The surface this nanobody covers is mostly helical: a row of small alanines set among glutamines, charged residues and a few larger hydrophobic side chains, with a proline-rich chain end alongside. It belongs to the core-binding domain of tyrosine recombinase XerC 1 from Ralstonia nicotianae.

Target sequence: APPHPQIGAYLDALKFERKLSQHTLASYARELAVLQQLGARFAAGIDLMRLQPHHIRRMMAQLHGGGLSGRSIARALSAWRGWYQWLA

Starting nanobody: QLQLVESGGGLVQAGGSMRLSCAASGTIVIASMGWHRQAPGKQRELVARIIATLTDYDDSVKGRFTISRDNTKNTVYLQMNSLKVEDTAVYYCAAQRPRLGNDDPDDFDYWGQGTQVTVSS

The predicted pose of the binder on its target:
């Protein structure tokens, strides 16, 4: 599946307005793609832009239960939070 | 699973143009896609990459090649202009699945079968 259109718009905004490096943008893209994939799994039928804090907490618990380090989860959450703040 | 199918390769005279297509099918969200090429006896090298809307090119093709994406068709294109004999290679489409804990932008998970591009003088 292609990236969510609003994730693409966000990454464009970051590239244009903040001049982030290719590496940083690539990292954000991967982390937001994980959000999209988890949304399809745990919140099917709910618009990714309208996920609630409890959906996000469930996704983080899944990542932790799958063995991902706390540091990696924190980086993913930071990327996700940035997107949602931009949407607001 | 994700399947990648390249098309559009063939024979072209130097100075000519050609467009490659890579159709992606499957349920996995794609984080990034790229084109690599491998000439006989050489290592496979990244030619172009697209991540969301951000594009990146090898210096040897900058200004001549353009990568683009059509999300409605889940297809990525490589427009190749001003082709040189040195561009002769098998071109592979590649894609990166969403995952965490890996910062290597060149670590691609899925590969197409490849399409031959031959540039004659």
């Amino acid at each position: 599946a292609p990236p969510h259109p609003q994730i693409g718009a966000y990454l464009d905004a970051l590239k244009f307005e903040r001049k982030l490096s290719q590496h940083t943008l690539a990292s954000y893209a991967r982390e937001l793609a994980v959000l999209q994939q988890l949304g399809a799994r745990f919140a099917a039928g709910i618009d990714l832009m309208r996920l609630q804090p409890h959906h996000i907490r469930r996704m983080m618990a899944q990542l932790h239960g799958g063995g991902l380090s706390g540091r990696s989860i924190a980086r993913a959450l930071s990327a996700w939070r940035g997107w949602y703040q931009w949407l607001a | 699973q994700l399947q990648l199918v390249e098309s559009g390769g063939g024979l072209v005279q130097a100075g000519g143009s050609m467009r490659l297509s890579c159709a992606a099918s499957g349920t996995i969200v794609i984080a990034s896609m790229g084109w690599h090429r491998q000439a006989p006896g050489k290592q496979r090298e990244l030619v172009a990459r697209i991540i969301a809307t951000l594009t990146d090119y090898d210096d040897s093709v900058k200004g001549r090649f353009t990568i683009s994406r059509d999300n409605t068709k889940n297809t990525v294109y490589l427009q190749m202009n001003s082709l040189k004999v040195e561009d002769t290679a098998v071109y592979y489409c590649a894609a990166q699945r969403p995952r965490l804990g890996n910062d290597d932008p060149d670590d691609f998970d899925y590969w197409g079968q490849g399409t031959q591009v031959t540039v004659s003088s």

Every structure and outcome here is computed, and no binding was measured. Each step mutates the working design, the best variant so far, and is compared with it. Residues are numbered sequentially along each chain, without an antibody numbering scheme.

The first step is P98W, in the nanobody's CDR3 loop, where Pro98 rests against the target's Ala33 and Val34. The mutation is predicted to be harmful. No reliable binding arrangement emerges, so the reason is a guess: tryptophan may be too large here, or the loop may need proline's rigidity.

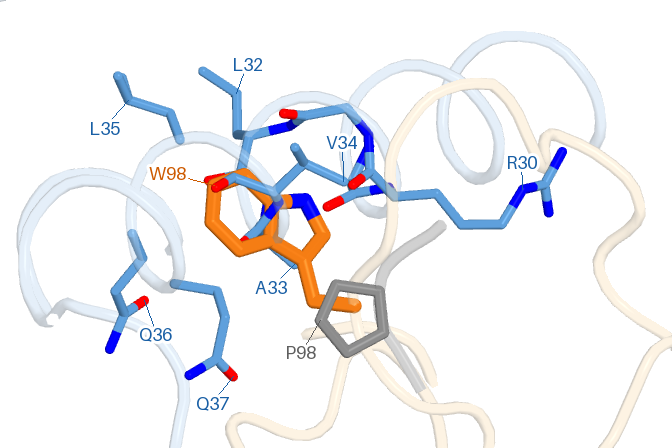
P98W laid onto the earlier design's pose, with the old side chain gray, the new one orange and target residues, including Ala33, Val34 and Gln37, blue. These views use one predicted model apiece and draw its polar contacts as dashes; the description keeps to bonds found in a majority of the models.

In CDR1, V29L changes a valine that touches the target's Ala33, Gln36 and Gln37, and whose backbone hydrogen-bonds to Gln37. This is a predicted gain, and Leu29 joins the working design. It keeps both glutamine contacts and trades Ala33 for Ala1, while the hydrogen bond disappears and the binder's Leu54 leaves the target's Gln22. Leucine's longer reach may outweigh those losses.

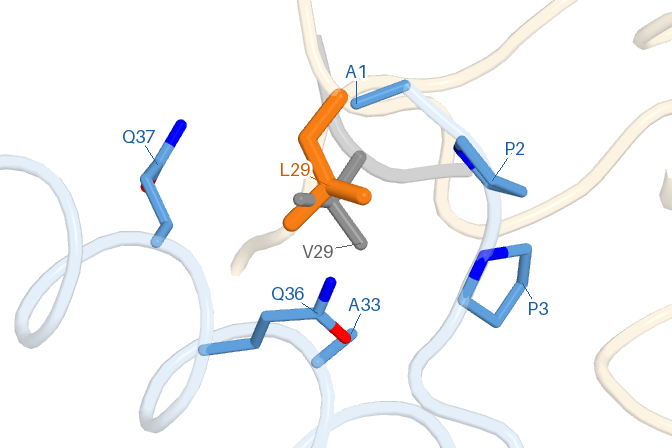
V29L beside the target's Ala1, Ala33, Gln36 and Gln37.

Ile51, in CDR2, lies across the target's Ala26, Ala29 and Arg30. Mutating it, as I51E, brings a large predicted loss, with no dependable placement of the nanobody. Although glutamate could in principle pair with Arg30, burying a charge against two alanines probably costs too much.

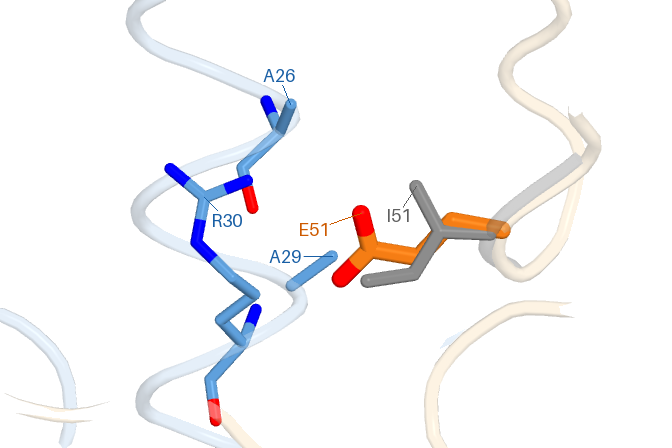
I51E laid onto the earlier pose, with the target's Ala26, Ala29 and Arg30.

Further along CDR2, L54W replaces a leucine that touches the target's Leu25. It is predicted to be very harmful. The complex is too uncertain to show new contacts, but tryptophan's double ring may simply not fit against this helix.

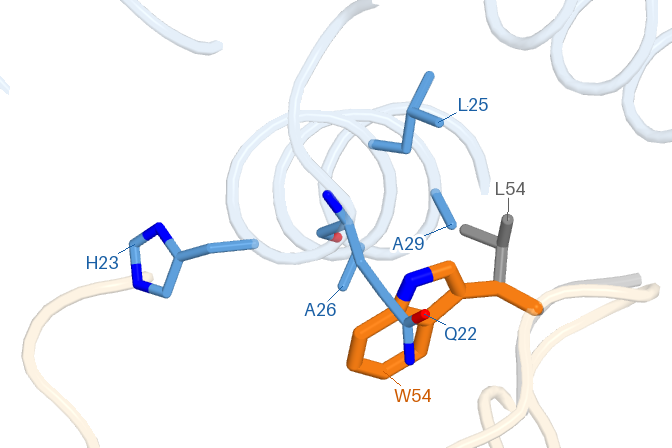
L54W laid onto the earlier pose, near the target's Gln22, Leu25 and Ala26.

L29N puts an amide in place of the CDR1 leucine that meets the target's Ala1, Gln36 and Gln37. The predicted loss is large, and no convincing complex forms. Asparagine is not far from leucine in shape, which suggests that nonpolar character matters here, even beside glutamines.

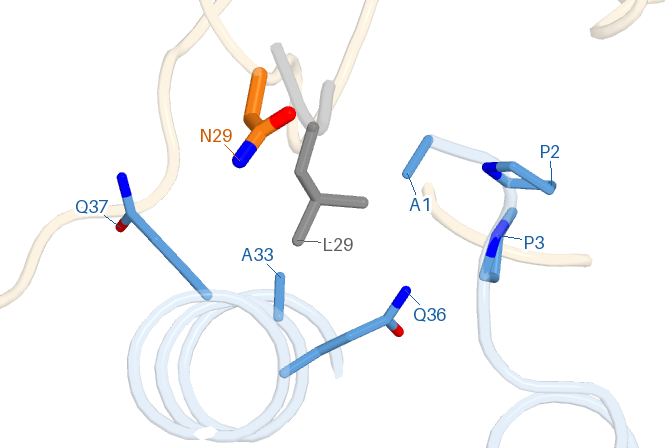
L29N with the target's Ala1, Gln36 and Gln37.

With I51Q, a neutral polar side chain takes over from the CDR2 isoleucine on the target's Ala26, Ala29 and Arg30. The result is a predicted loss. Gln51 keeps both alanine contacts and hydrogen-bonds to the backbone of Ala26, and the binder's Ala52 reaches the target's Pro3, but the packing against Arg30 goes. Taken with glutamate's poorer showing, this suggests a site that prefers hydrocarbon and tolerates a negative charge least.

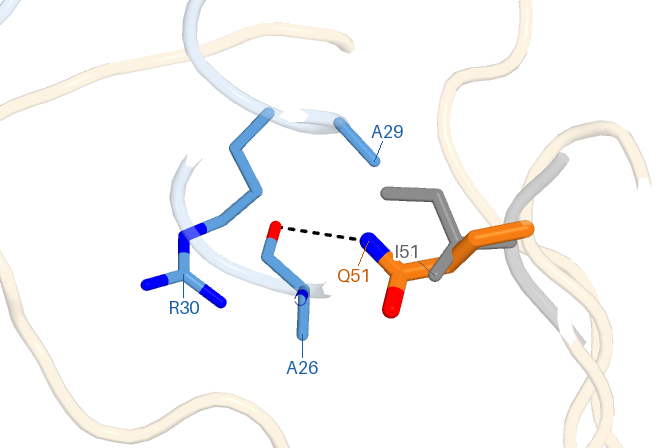
I51Q against the target's Ala26, Ala29 and Arg30.

L29I moves the branch point of the CDR1 side chain that contacts the target's Ala1, Gln36 and Gln37. This mutation is predicted to be harmful. The nanobody shifts, bringing Ile29 onto the target's Val34, Gln37, Leu38 and Arg41. CDR1 gains backbone hydrogen bonds, but the binder's Thr53, Arg69 and Pro98 lose their links to the target's Asp12, Pro3 and Ala33, respectively. Branching next to the backbone, as in the original valine, seems to suit this spot less well.

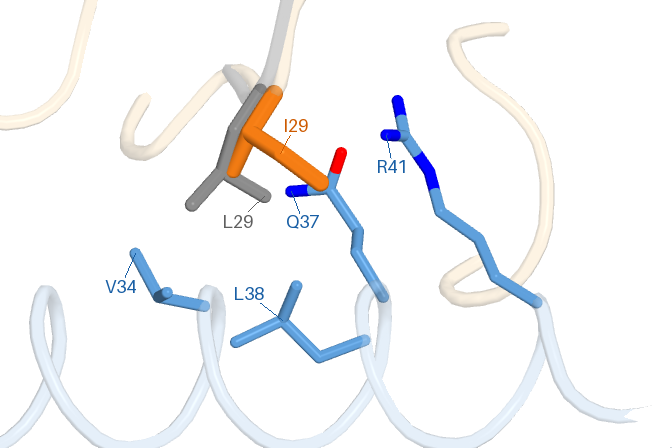
L29I with the old binder laid onto the new pose, near the target's Val34, Gln37, Leu38 and Arg41.

The next step, L29S, swaps the same leucine, spanning the target's Ala1, Gln36 and Gln37, for a small polar residue. A predicted loss follows. Ser29 touches only Gln37, and the binder's framework residue Arg69 parts from the target's Pro3. Serine is probably too short to cover the patch.

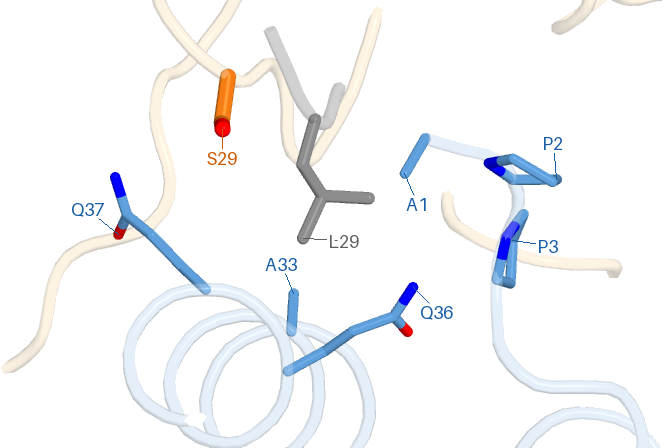
L29S near the target's Ala1, Pro3, Gln36 and Gln37.

Back in CDR2, L54I reshapes the leucine that leans on the target's Leu25. The change is predicted to be helpful and is carried forward. Ile54 holds Leu25 and adds the target's Gln22 and Ala26, although the binder's Leu100 loses touch with the target's Ala76. Here isoleucine's shape appears to follow the helix better, with no change in size.

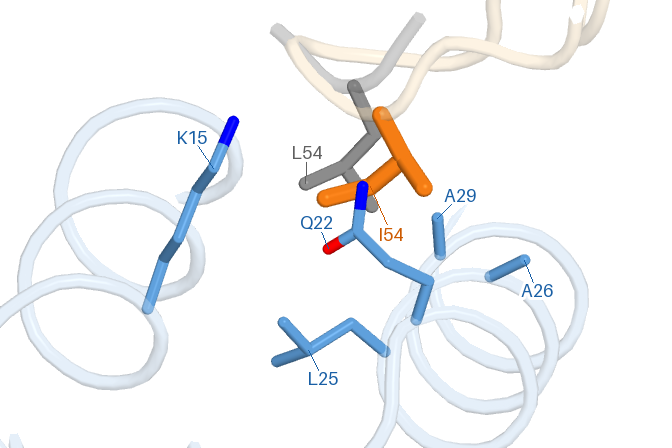
L54I against the target's Gln22, Leu25 and Ala26.

Leu100 in CDR3 sits among the target's Glu31, Val34 and Leu68, and L100F makes it aromatic. That produces a large predicted loss. Phe100 keeps Val34 and Leu68, adds the target's Leu63 and Ala76 and gives up Glu31. CDR2 meanwhile gains contact with the target's Gly8 and Leu11, and its Ile54 leaves Gln22. These contacts do not explain so large a drop.

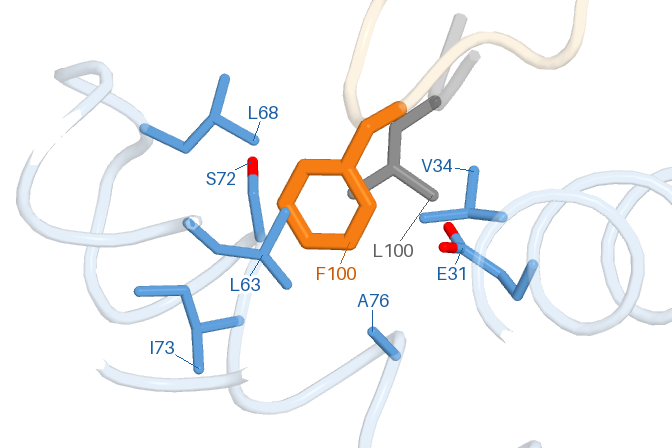
L100F among the target's Glu31, Val34, Leu63, Leu68 and Ala76.

Next door, R99L removes a CDR3 arginine that only grazes the target's Arg30 and Val34. The mutation is predicted to be strongly harmful, leaving the nanobody without a trustworthy position. So light a contact offers little explanation, though arginine may help maintain the loop's shape.

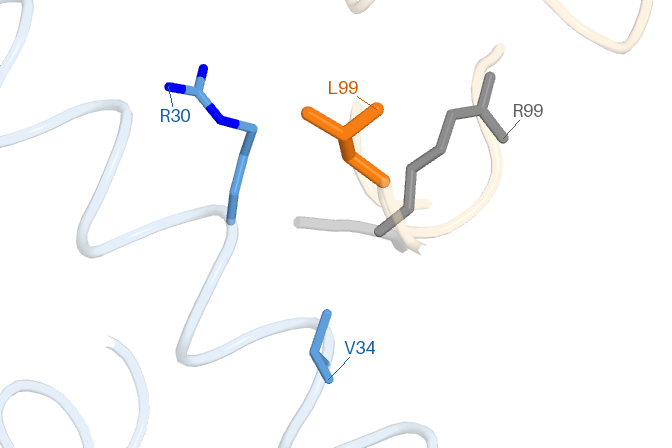
R99L laid onto the earlier pose, with the target's Arg30 and Val34.

G101S adds a side chain to a CDR3 glycine that just brushes the target's Arg30. It comes out as a predicted loss. Ser101 finds no consistent partner, and the salt bridge from the binder's Asp103 to Arg30 breaks. Glycine may permit a backbone turn that puts the aspartate in place.

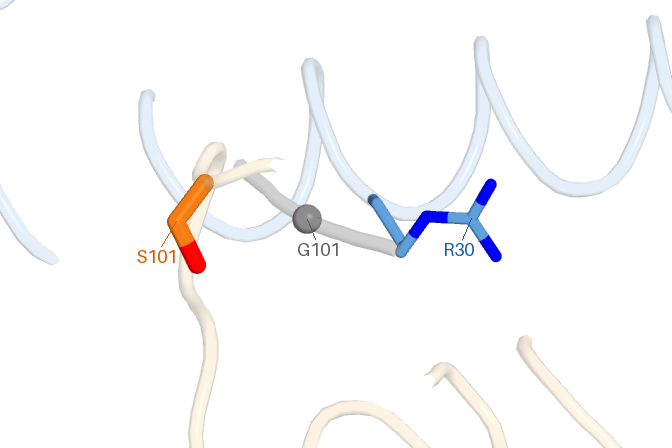
G101S near the target's Arg30.

I54H sets a polar ring where the CDR2 isoleucine covers the target's Gln22, Leu25 and Ala26. Here the predicted loss is large. The nanobody moves, with His54 against the target's Lys15 and Leu25. The binder's Leu29 comes off Gln37, and its Ile51 off Ala29 and Arg30. As with tryptophan, a flat ring seems a poor substitute for a compact aliphatic group.

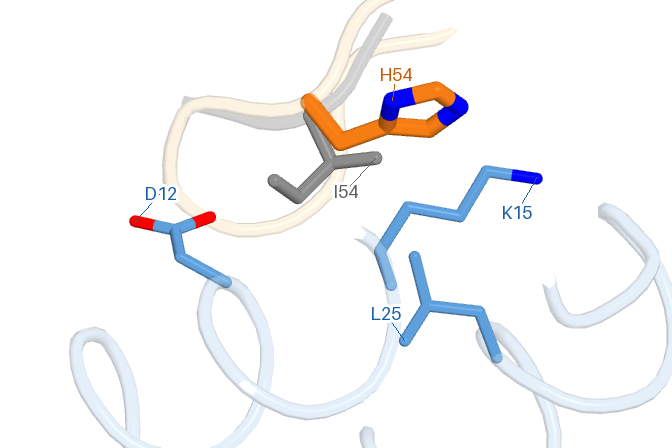
I54H with the old binder laid onto the new pose, near the target's Asp12, Lys15 and Leu25.

Ala52 of CDR2 makes only faint contact with the target's Leu11 and Ala29, and A52V enlarges it. The outcome is a predicted gain, so Val52 enters the working design. It nestles against the target's Pro3, Leu11 and Ala29. Its loop neighbours adjust: Thr53 reaches the target's Gly8 and Ile54 reaches Leu11, while Ile51 releases Ala26. The added methyl groups probably fill a hydrophobic gap.

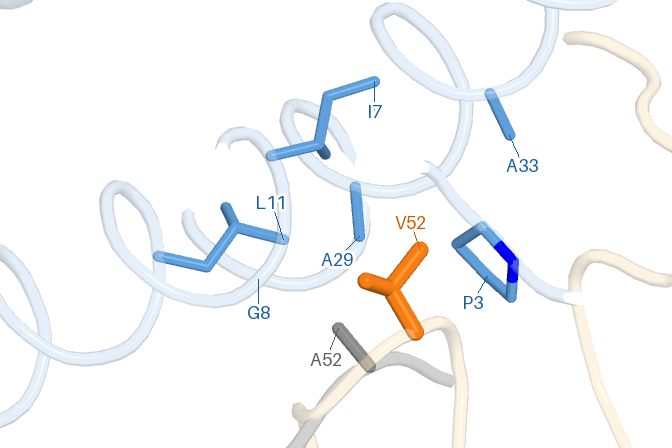
A52V among the target's Pro3, Gly8, Leu11 and Ala29.

A31V makes the same substitution in CDR1, at an alanine that skims the target's Pro3 and Ala33. It is predicted to be very harmful. Val31 meets the target's Arg30 and Ala33, but the nanobody is displaced: its Ile28 and Ile30 lose their backbone hydrogen bonds to Ala1, and its Leu29 leaves Gln36. A light contact need not mean spare room, and this alanine probably has little.

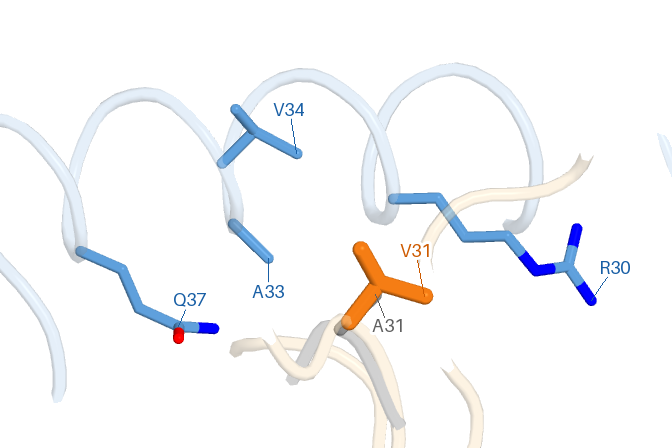
A31V with the old binder laid onto the new pose, beside the target's Arg30, Ala33, Val34 and Gln37.

Also in CDR1, I28Y alters a residue whose backbone hydrogen-bonds to that of the target's Ala1. A large predicted loss results. Tyr28 has no lasting target contact, and the neighbouring bond from Ile30 to Ala1 goes too. The binder's Leu29 and Leu100 lose Gln36 and Glu31, respectively, though its Ile51 regains Ala26. The isoleucine side chain may be what holds this stretch of backbone in position.

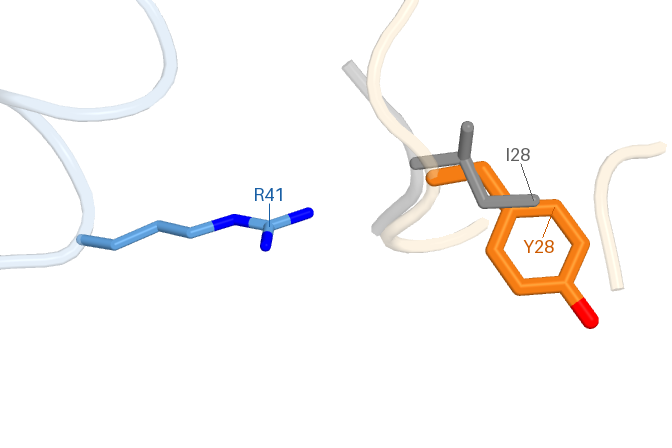
I28Y with the old binder laid onto the new pose, shown with the target's Arg41.

T53V exchanges a hydroxyl for a methyl in CDR2, where Thr53 touches the target's Gly8 and Asp12 and hydrogen-bonds to the latter. The mutation is predicted to be harmless but no improvement, so threonine stays. Val53 lies against the target's Gly8 and Leu11, and the binder's Ile54 picks up Lys15. The new packing may roughly repay the lost hydrogen bond.

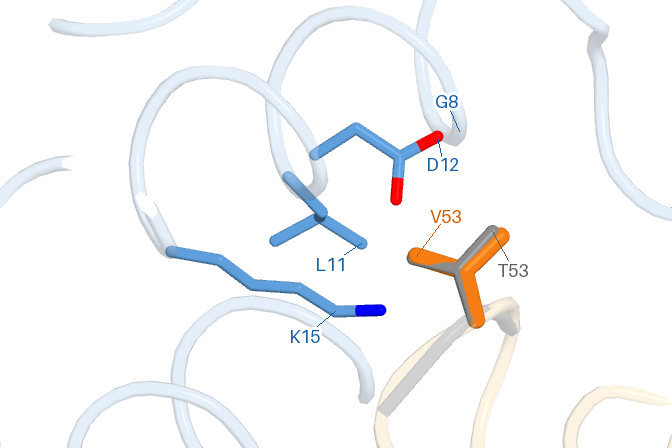
T53V with the target's Gly8, Leu11, Asp12 and Lys15.

The best design overall is V29L+A52V+L54I, a large predicted gain over the start, with a confidently modelled interface.

Final nanobody: QLQLVESGGGLVQAGGSMRLSCAASGTILIASMGWHRQAPGKQRELVARIIVTITDYDDSVKGRFTISRDNTKNTVYLQMNSLKVEDTAVYYCAAQRPRLGNDDPDDFDYWGQGTQVTVSS

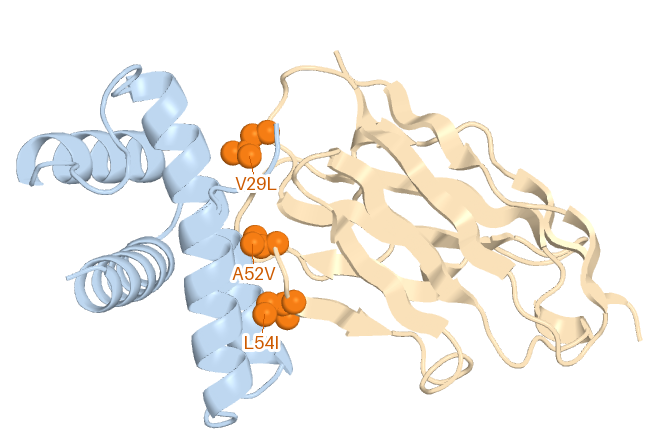
The whole final complex, with the target pale blue, the binder pale orange and the side chains changed by V29L+A52V+L54I as orange spheres.

Against this target, the predictions favor medium-sized aliphatic side chains, matched in shape to each site. In the binder's CDR2, that means Ile51, Val52 and Ile54, which together cover the target's Pro3, Leu11, Leu25, Ala26, Ala29 and Arg30. Binder position 53 accepts either threonine or valine.

In CDR1 they favor leucine at position 29, against the target's Gln36 and Gln37, with isoleucine kept at 28 and a small alanine at 31. These last two appear to support the backbone hydrogen bonds from binder residues 28 and 30 to the target's Ala1. In CDR3 they favor keeping Pro98 and Leu100 around the target's Val34, Arg99 between them, and Gly101, which seems to let the binder's Asp103 pair with the target's Arg30.

The binder changes to avoid, on these predictions, are aromatic rings at 28, 54, 98 and 100, polar side chains at 29 and 51, and especially a negative charge at 51. Residues that hardly contact the target also deserve caution: of those tried, only position 52 rewards a change.